Researcher: The target is a bacterial DNA-binding response regulator, and the binder is a 90-residue minibinder. What does the starting design look like on it?
Target sequence: MRVLLVDDDKKFTSGLTIFLNKFSIFVTIEDCISSAEKQLKKSNFDVILLDVMMPGGSGFDFLPTIRRICDIPVIMLTALDEEDELVTGLDLGADDYITKPFSPNELVARIRAIHRRYSNGKTNNQSILDDLELFHSQCMVRVGSININLTEAESLIIHLLLNAKDNYLTREFLYHQVLNREMMPEDRSLDVHISNLRRKLGPHPIKGNRFKSIRGKGYALTK
Starting binder sequence: SDEERERRLYRALRELEREYLERYRERDPEIAEIIEFLFEEAYESEEFEDLKAFADFLLLMIKDEEVREMIEEVVEIARELLEVLERRER

Backbone model:
Amino acid sequence: MRVLLVDDDKKFTSGLTIFLNKFSIFVTIEDCISSAEKQLKKSNFDVILLDVMMPGGSGFDFLPTIRRICDIPVIMLTALDEEDELVTGLDLGADDYITKPFSPNELVARIRAIHRRYSNGKTNNQSILDDLELFHSQCMVRVGSININLTEAESLIIHLLLNAKDNYLTREFLYHQVLNREMMPEDRSLDVHISNLRRKLGPHPIKGNRFKSIRGKGYALTK
Amino acid sequence: SDEERERRLYRALRELEREYLERYRERDPEIAEIIEFLFEEAYESEEFEDLKAFADFLLLMIKDEEVREMIEEVVEIARELLEVLERRER
């Protein structure tokens, strides 16, 4: 397991590196935000340990940059233990938060747990769009504060559209992935599923229609 | 002699390790594991600065005063041991 540690305290980082090596956790250390950003662009890591207090800026300021670059899970390390600071870090994209001093074995357990969770959730890397939150494994979507049950097909359609690289998916792709068959001439099954989804979700409070039809080619979620 | 001092210093480390593992193995198995790591590093470290960094990290994290005193004692024994070993390599 490879870890990026972003912390400017040389004694702490040296000692922590030796400790984590005892558990086969290999550490790359960067002592500032700019060097950490460069390292993230050229190397792969399984977990990021990010200190809040660093020269040149707060670790909280780096969280948005990390999320633009990668989906690697982030654990914040901090001497700050107030509830508002915990909420701030999680709201900005941190996955967990540990106050110093911490039990060394607790840190190892948290690194392993978050890495396991990230690996299991890798196929669901986007589940939220505006007021929609998809719980794909449960075939359920939350719209604002209301939970709506979905069929397996409906849940998979939303999941695929949320994660579409080109902001739309073709009808042929959706037939293959969702209905497990090739698209046949005059087949309307996908359009019926989209219509049912529109009815279940209701309109977006501002944007109106949640699904765009791309001129007979496919579908997209309205962004 | 340096050979006799080296032998005495290794014995001191082994006696401390035995004492604190016996004390903590049932009392606090997590602390006992950390004690094992500390002595492993004390025996294997080629550079005092690496052992010192590890010990300082442990001192930040561990509150048990008996364990903290033991960590400090290990650091002093290891410092002297590495000085002896460096002289013999010249």

Modeller: The binding effects discussed here, like the structures, are computed predictions; nobody has measured any of them. In the model, binder helices 2 and 3 sit on the target. Binder Phe57 packs among target Phe12, Gly15, Leu16 and Phe19, Phe54 covers Ile18 and Phe19, and Ala53 sits on Ser14. Met61 reaches Pro101, Phe102 and Pro104, and Ile34 also meets Pro104. Phe37 lies on Lys22 and Phe23, while Glu40 and Glu41 form salt bridges with Lys22.

Researcher: The first mutant combines Glu41Asp, at the Lys22 salt bridge, with Met61Val, at the target's Pro101, Phe102 and Pro104. How does it fare?

Modeller: It ranks worse, so the starting design stays the baseline. Asp41 keeps its salt bridge, but Glu40 loses its own, and Val61 touches only Pro104. The shorter Val side chain probably covers less of the greasy surface.

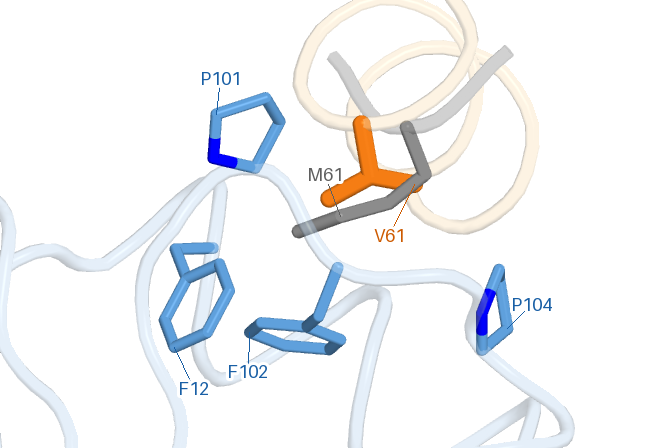
Met61Val beside target Phe12, Pro101, Phe102 and Pro104, with the old side chain gray, the new one orange and the target's residues blue. Only one of the repeated predictions is pictured each time, with dashes for its possible hydrogen bonds; the text follows the consensus of the predictions, so the two can differ.

Researcher: Next, Phe37Val replaces the ring over target Lys22 and Phe23, and Glu47Lys changes a loop residue with no steady target contact.

Modeller: This mutant is a poorer predicted binder, and the baseline stands. Val37 still packs on Lys22 and Phe23 and adds Phe19, while Ala53 loses Ser14. The contacts don't clearly explain the drop.

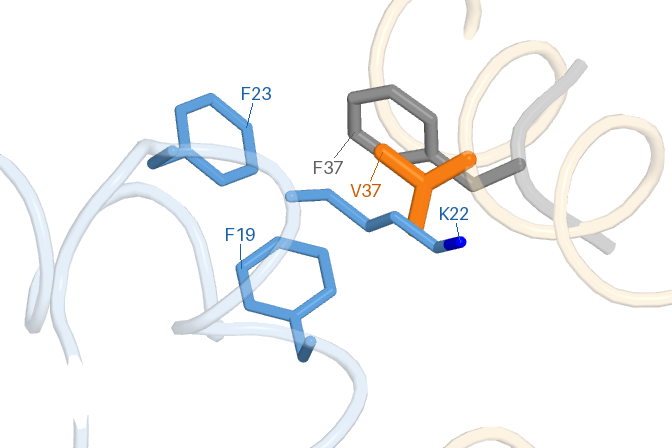
Phe37Val beside target Phe19, Lys22 and Phe23.

Researcher: What about Phe37Glu with Ala53Lys? Phe37 packs on the target's Lys22 and Phe23, Ala53 on its Ser14.

Modeller: The pair is predicted to be very harmful, so neither swap is kept. The model finds no dependable placement for the binder, leaving no new contacts to read. Two charged side chains probably suit this largely greasy interface badly, though the swaps can't be judged separately.

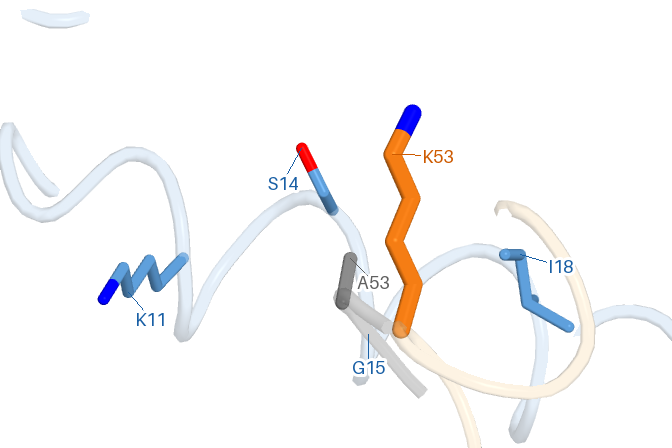
Ala53Lys beside target Lys11, Ser14, Gly15 and Ile18.

Researcher: Now four swaps: Phe37Tyr, on Lys22 and Phe23; Glu40Trp and Glu41Arg, both at the Lys22 salt bridges; and Leu60Phe, which starts with only glancing contact to target Phe12 and Pro101.

Modeller: It falls far behind in the prediction, and the baseline is unchanged. Again the modelled placement is too uncertain to interpret. One plausible factor is charge: Arg41 would repel Lys22 where Glu41 attracted it.

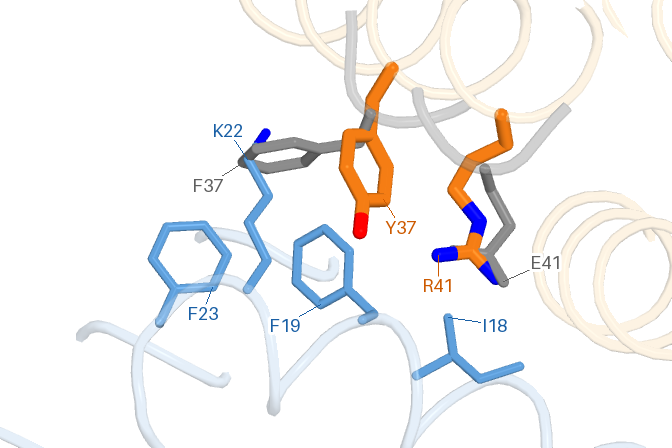
Phe37Tyr and Glu41Arg beside target Ile18, Phe19, Lys22 and Phe23.

Researcher: Another four: Glu6Arg, away from the target; Glu30Asp, lightly touching Asn105; Glu33Gln, lightly touching Phe23 and Asn105; and Leu60Met, lightly touching Phe12 and Pro101.

Modeller: This mutant comes out ahead in the prediction, and all four swaps carry forward into a new baseline. Asp30 now packs on Asn105, Gln33 packs on Phe23 and hydrogen-bonds to Asn105, and Met60 packs on Lys11 and Phe12. Fuller contact probably helps, but the gain can't be assigned to one swap.

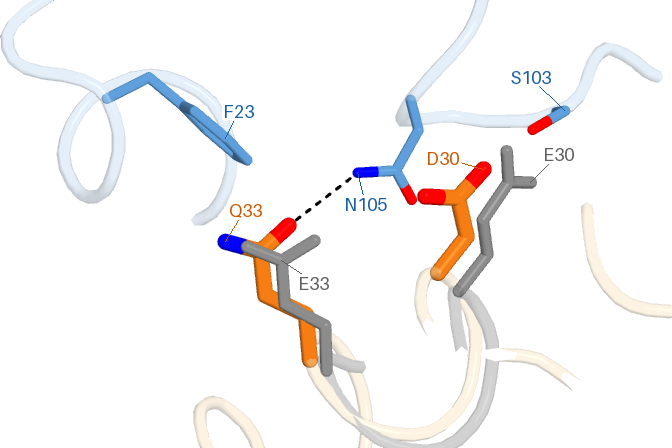
Glu33Gln and Glu30Asp beside target Phe23, Ser103 and Asn105.

Researcher: On that baseline, Ile34Thr replaces a side chain packed on Pro104, and Phe37Val one that now covers Phe19, Lys22 and Phe23.

Modeller: The pair is expected to reduce affinity, so the baseline holds. Thr34 packs on Phe19 and hydrogen-bonds to Asn105, and Val37 keeps all three neighbors. Elsewhere, Ala53 loses Ser14 and Phe57 loses Phe19; that lost packing may outweigh the new polar contact.

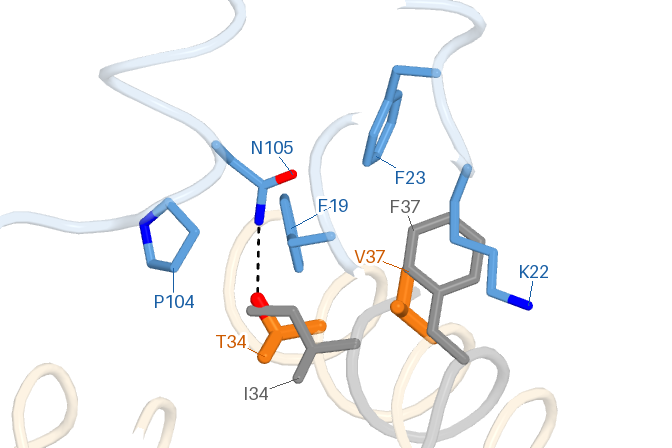
Phe37Val and Ile34Thr beside target Phe19, Lys22, Phe23, Pro104 and Asn105.

Researcher: And Ile34Thr, again leaving Pro104, but with Arg18Glu, at a helix 1 position that doesn't steadily touch the target?

Modeller: Predicted to be harmless: the mutant ranks about level, and the baseline is kept. Thr34 only brushes Phe19 and Asn105, Glu18 touches nothing steadily, and Ala53 loses Ser14. Those lost contacts don't explain why the ranking holds.

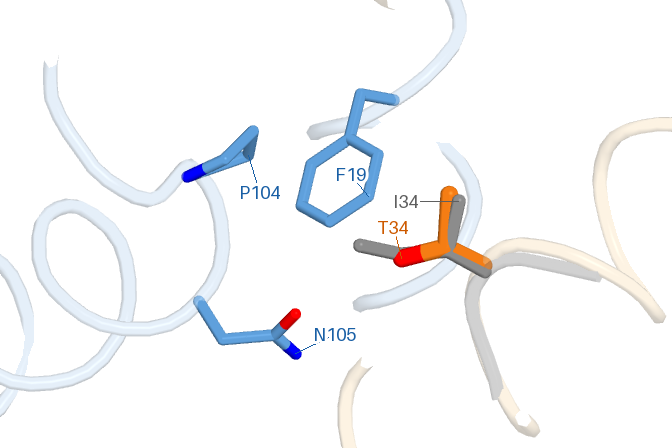
Ile34Thr beside target Phe19, Pro104 and Asn105.

Researcher: Asp30Ser changes the residue packed on Asn105, and Ile34Val the one on Pro104. Does this pair do anything?

Modeller: It ranks worse, and neither swap is retained. Ser30 hydrogen-bonds to Asn105 through both backbone and side chain, yet Val34 merely grazes Phe19. Val can't offer Asn105 a side-chain hydrogen bond, but whether that matters here is unsettled.

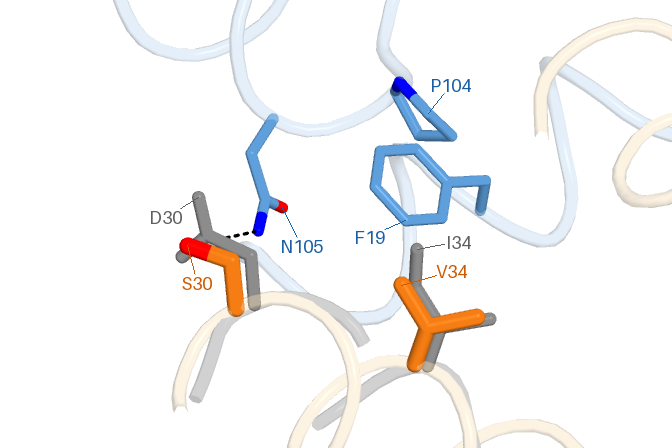
Ile34Val and Asp30Ser beside target Phe19, Pro104 and Asn105.

Researcher: Ile34Thr once more, from Pro104, this time with Phe54Leu, where the ring packs on Ile18 and Phe19.

Modeller: Together they are expected to enhance affinity, and both join the baseline. Thr34 hydrogen-bonds to Asn105, and Asp30 gains hydrogen bonds to Ser103 and Asn105. Leu54 keeps Phe19 but not Ile18, and Glu40 loses its Lys22 salt bridge. The added polar contacts with Asn105 are a likely benefit, though the two swaps' shares are unknown.

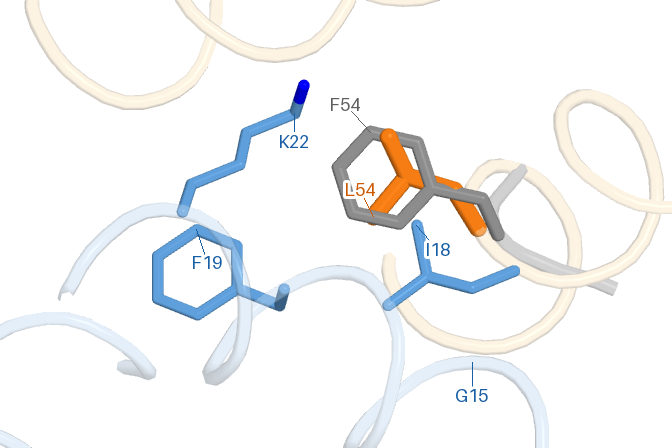
Phe54Leu beside target Gly15, Ile18, Phe19 and Lys22.

Researcher: Then two asparagines: Phe37Asn, over Phe19, Lys22 and Phe23, and Met61Asn, over Phe12, Pro101, Phe102 and Pro104.

Modeller: That mutant is a much poorer predicted binder, and the baseline stays. Asn37 keeps only Lys22. Asn61 gains a hydrogen bond to the backbone of Phe102 but loses Phe12 and Pro101. Polar side chains probably can't replace the greasy packing.

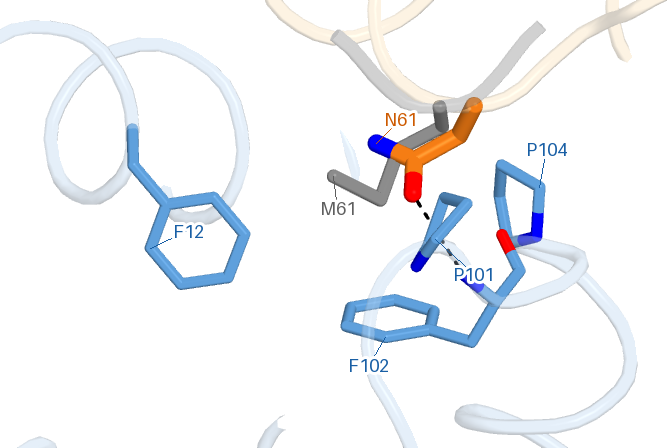
Met61Asn beside target Phe12, Pro101, Phe102 and Pro104.

Researcher: Here the changes are Leu54Ile, on Phe19, and Met60Leu, on Lys11 and Phe12.

Modeller: They come out behind in the prediction, so Leu54 and Met60 remain. Ile54 packs on Ile18 instead of Phe19, while Leu60 keeps both its neighbors. Asp30 and Thr34 also lose their hydrogen bonds to Asn105, which may contribute to the drop.

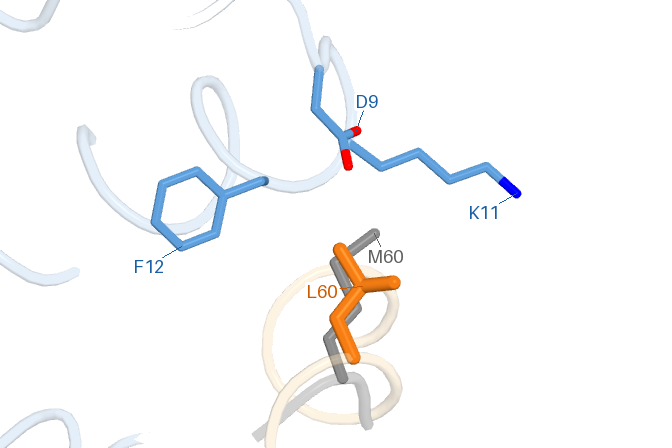
Met60Leu beside target Asp9, Lys11 and Phe12.

Researcher: A four-swap mutant: Glu41Asp, at the Lys22 salt bridge; Ala53Gly, on Ser14; Leu54Gly, on Phe19; and Phe57Gln, surrounded by Phe12, Gly15, Leu16, Phe19, Phe102 and Pro104.

Modeller: It is predicted to be severely harmful, and none of it is adopted. No reliable placement emerges, so there are no new contacts to describe. Stripping greasy bulk from helix 3 is the likely trouble, without showing which swap costs most.

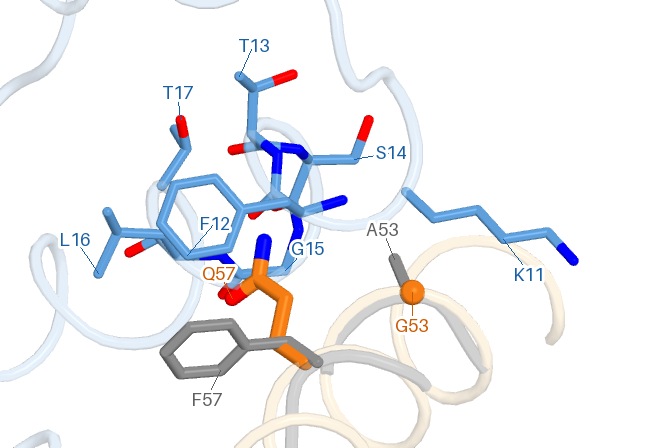
Phe57Gln and Ala53Gly, laid onto the earlier design's pose, beside target Lys11, Phe12, Thr13, Ser14, Gly15, Leu16 and Thr17.

Researcher: Phe37Val returns, over Phe19, Lys22 and Phe23, with Glu3Arg, which lies away from the target. What now?

Modeller: This one ranks better, and both swaps enter the baseline. Val37 keeps the same three neighbors, Glu41 adds packing on Ile18 and Lys22, and Arg3 makes no steady contact. The smaller Val may fit better beside Thr34 and Leu54 than it did in the earlier mutants, but that is only an inference.

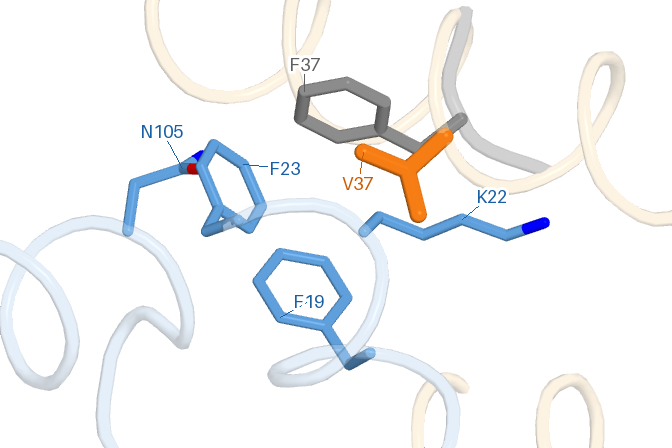
Phe37Val beside target Phe19, Lys22, Phe23 and Asn105.

Researcher: Now Val37Leu, at Phe19, Lys22 and Phe23; Leu54Trp, at Ile18 and Phe19; Met61Leu, at Phe12, Pro101, Phe102 and Pro104; and Lys63Trp, which just grazes Pro101.

Modeller: Affinity is expected to drop sharply, and the baseline is untouched. The model gives no trustworthy placement. The large Trp54 may crowd a position that Leu fills, but four simultaneous swaps leave the cause open.

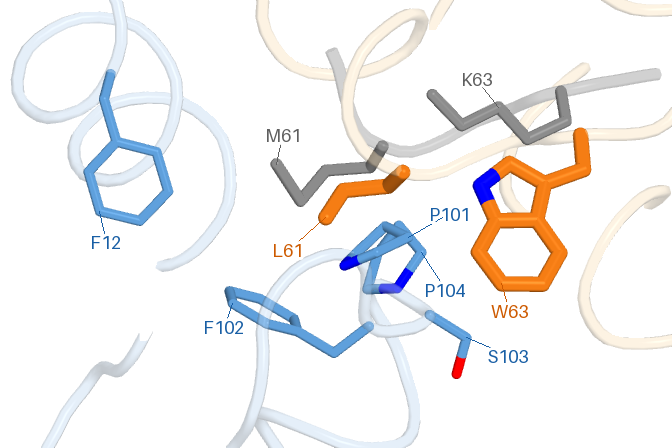
Met61Leu and Lys63Trp beside target Phe12, Pro101, Phe102, Ser103 and Pro104.

Researcher: Val37Phe restores the ring at Phe19, Lys22 and Phe23, while Glu40Ala removes an acid lightly touching Lys22.

Modeller: The mutant ranks worse, so Val37 and Glu40 stay. Phe37 loses Phe23, Ala40 touches nothing steadily, Glu41 loses Ile18 and Leu58 loses Phe19. The bulkier ring may fit less well in this version of the binder.

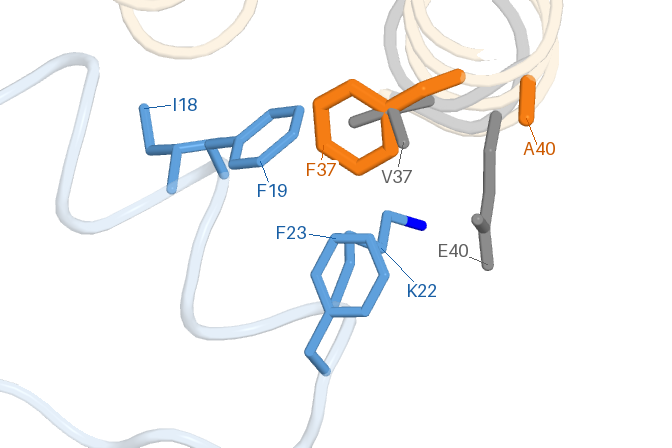
Val37Phe and Glu40Ala beside target Ile18, Phe19, Lys22 and Phe23.

Researcher: Gln33Ile, packed on Asn105, comes with Glu40Pro, again at the light Lys22 contact.

Modeller: A far poorer predicted binder; the baseline persists. Ile33 packs on Phe19 and Asn105, but Asp30 and Thr34 lose their hydrogen bonds to Asn105. Proline tends to disrupt helices, so Pro40 is a likely culprit within helix 2, though not an isolated one.

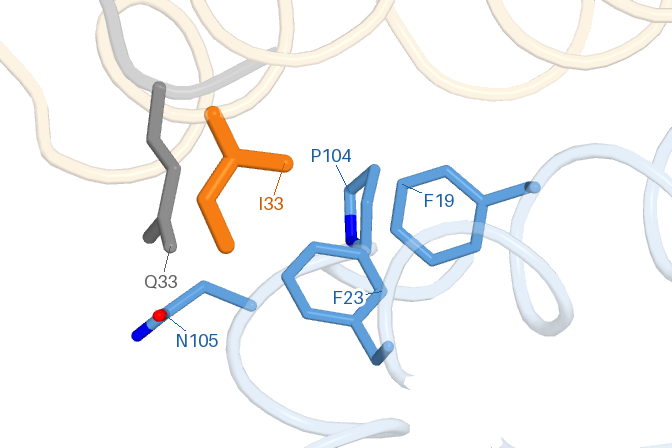
Gln33Ile beside target Phe19, Phe23, Pro104 and Asn105.

Researcher: And Phe57Leu, amid Phe12, Gly15, Leu16, Phe19, Phe102 and Pro104, with Met61Ala, on Phe12, Pro101, Phe102 and Pro104?

Modeller: The pair is predicted to be strongly harmful and is dropped. Leu57 loses Phe19 and Phe102, and Ala61 only skims Phe102, Ser103 and Pro104. Two smaller side chains probably leave too much greasy surface uncovered.

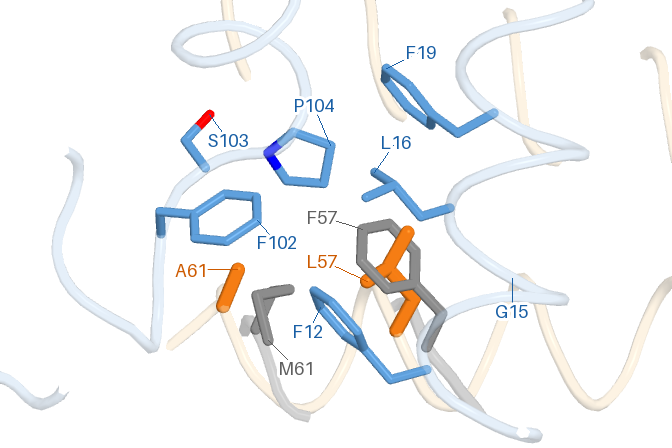
Phe57Leu and Met61Ala beside target Phe12, Gly15, Leu16, Phe19, Phe102, Ser103 and Pro104.

Researcher: So which design finishes on top?

Modeller: The baseline set by Glu3Arg and Phe37Val. It also carries Glu6Arg, Glu30Asp, Glu33Gln, Ile34Thr, Phe54Leu and Leu60Met, and ranks far better than the start.
Final binder sequence: SDRERRRRLYRALRELEREYLERYRERDPDIAQTIEVLFEEAYESEEFEDLKALADFLLMMIKDEEVREMIEEVVEIARELLEVLERRER

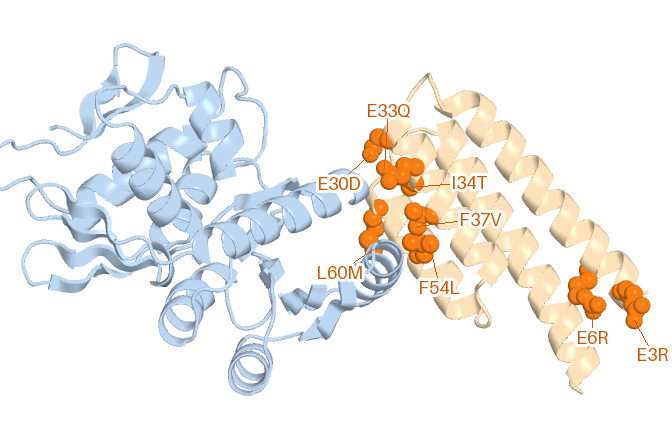
The whole final complex, with the target pale blue, the binder pale orange and the side chains that differ from the start shown as orange spheres.

Researcher: What does this target want from a binder, then?

Modeller: The predictions favor a greasy core on helix 3: Phe57 amid Phe12, Leu16 and Phe19, and Met61 across Phe12, Pro101, Phe102 and Pro104. Every mutant that shrinks or polarizes either one falls behind, always alongside other swaps. Leu54 and Met60 serve well beside them, and small Ala53 suits Ser14; Lys or Gly there appears only in failing combinations.

On helix 2, the target's Asn105 favors polar partners, with Asp30, Gln33 and Thr34 together in the best design. Thr34's benefit depends on its companions. Position 37 needs a greasy side chain, and Val is favored only once Thr34 and Leu54 are present. Near Lys22, keep acids such as Glu41 and Glu44. Avoid Arg at 41, proline at 40, and polar or charged residues at 37, bearing in mind that none of these was tested alone.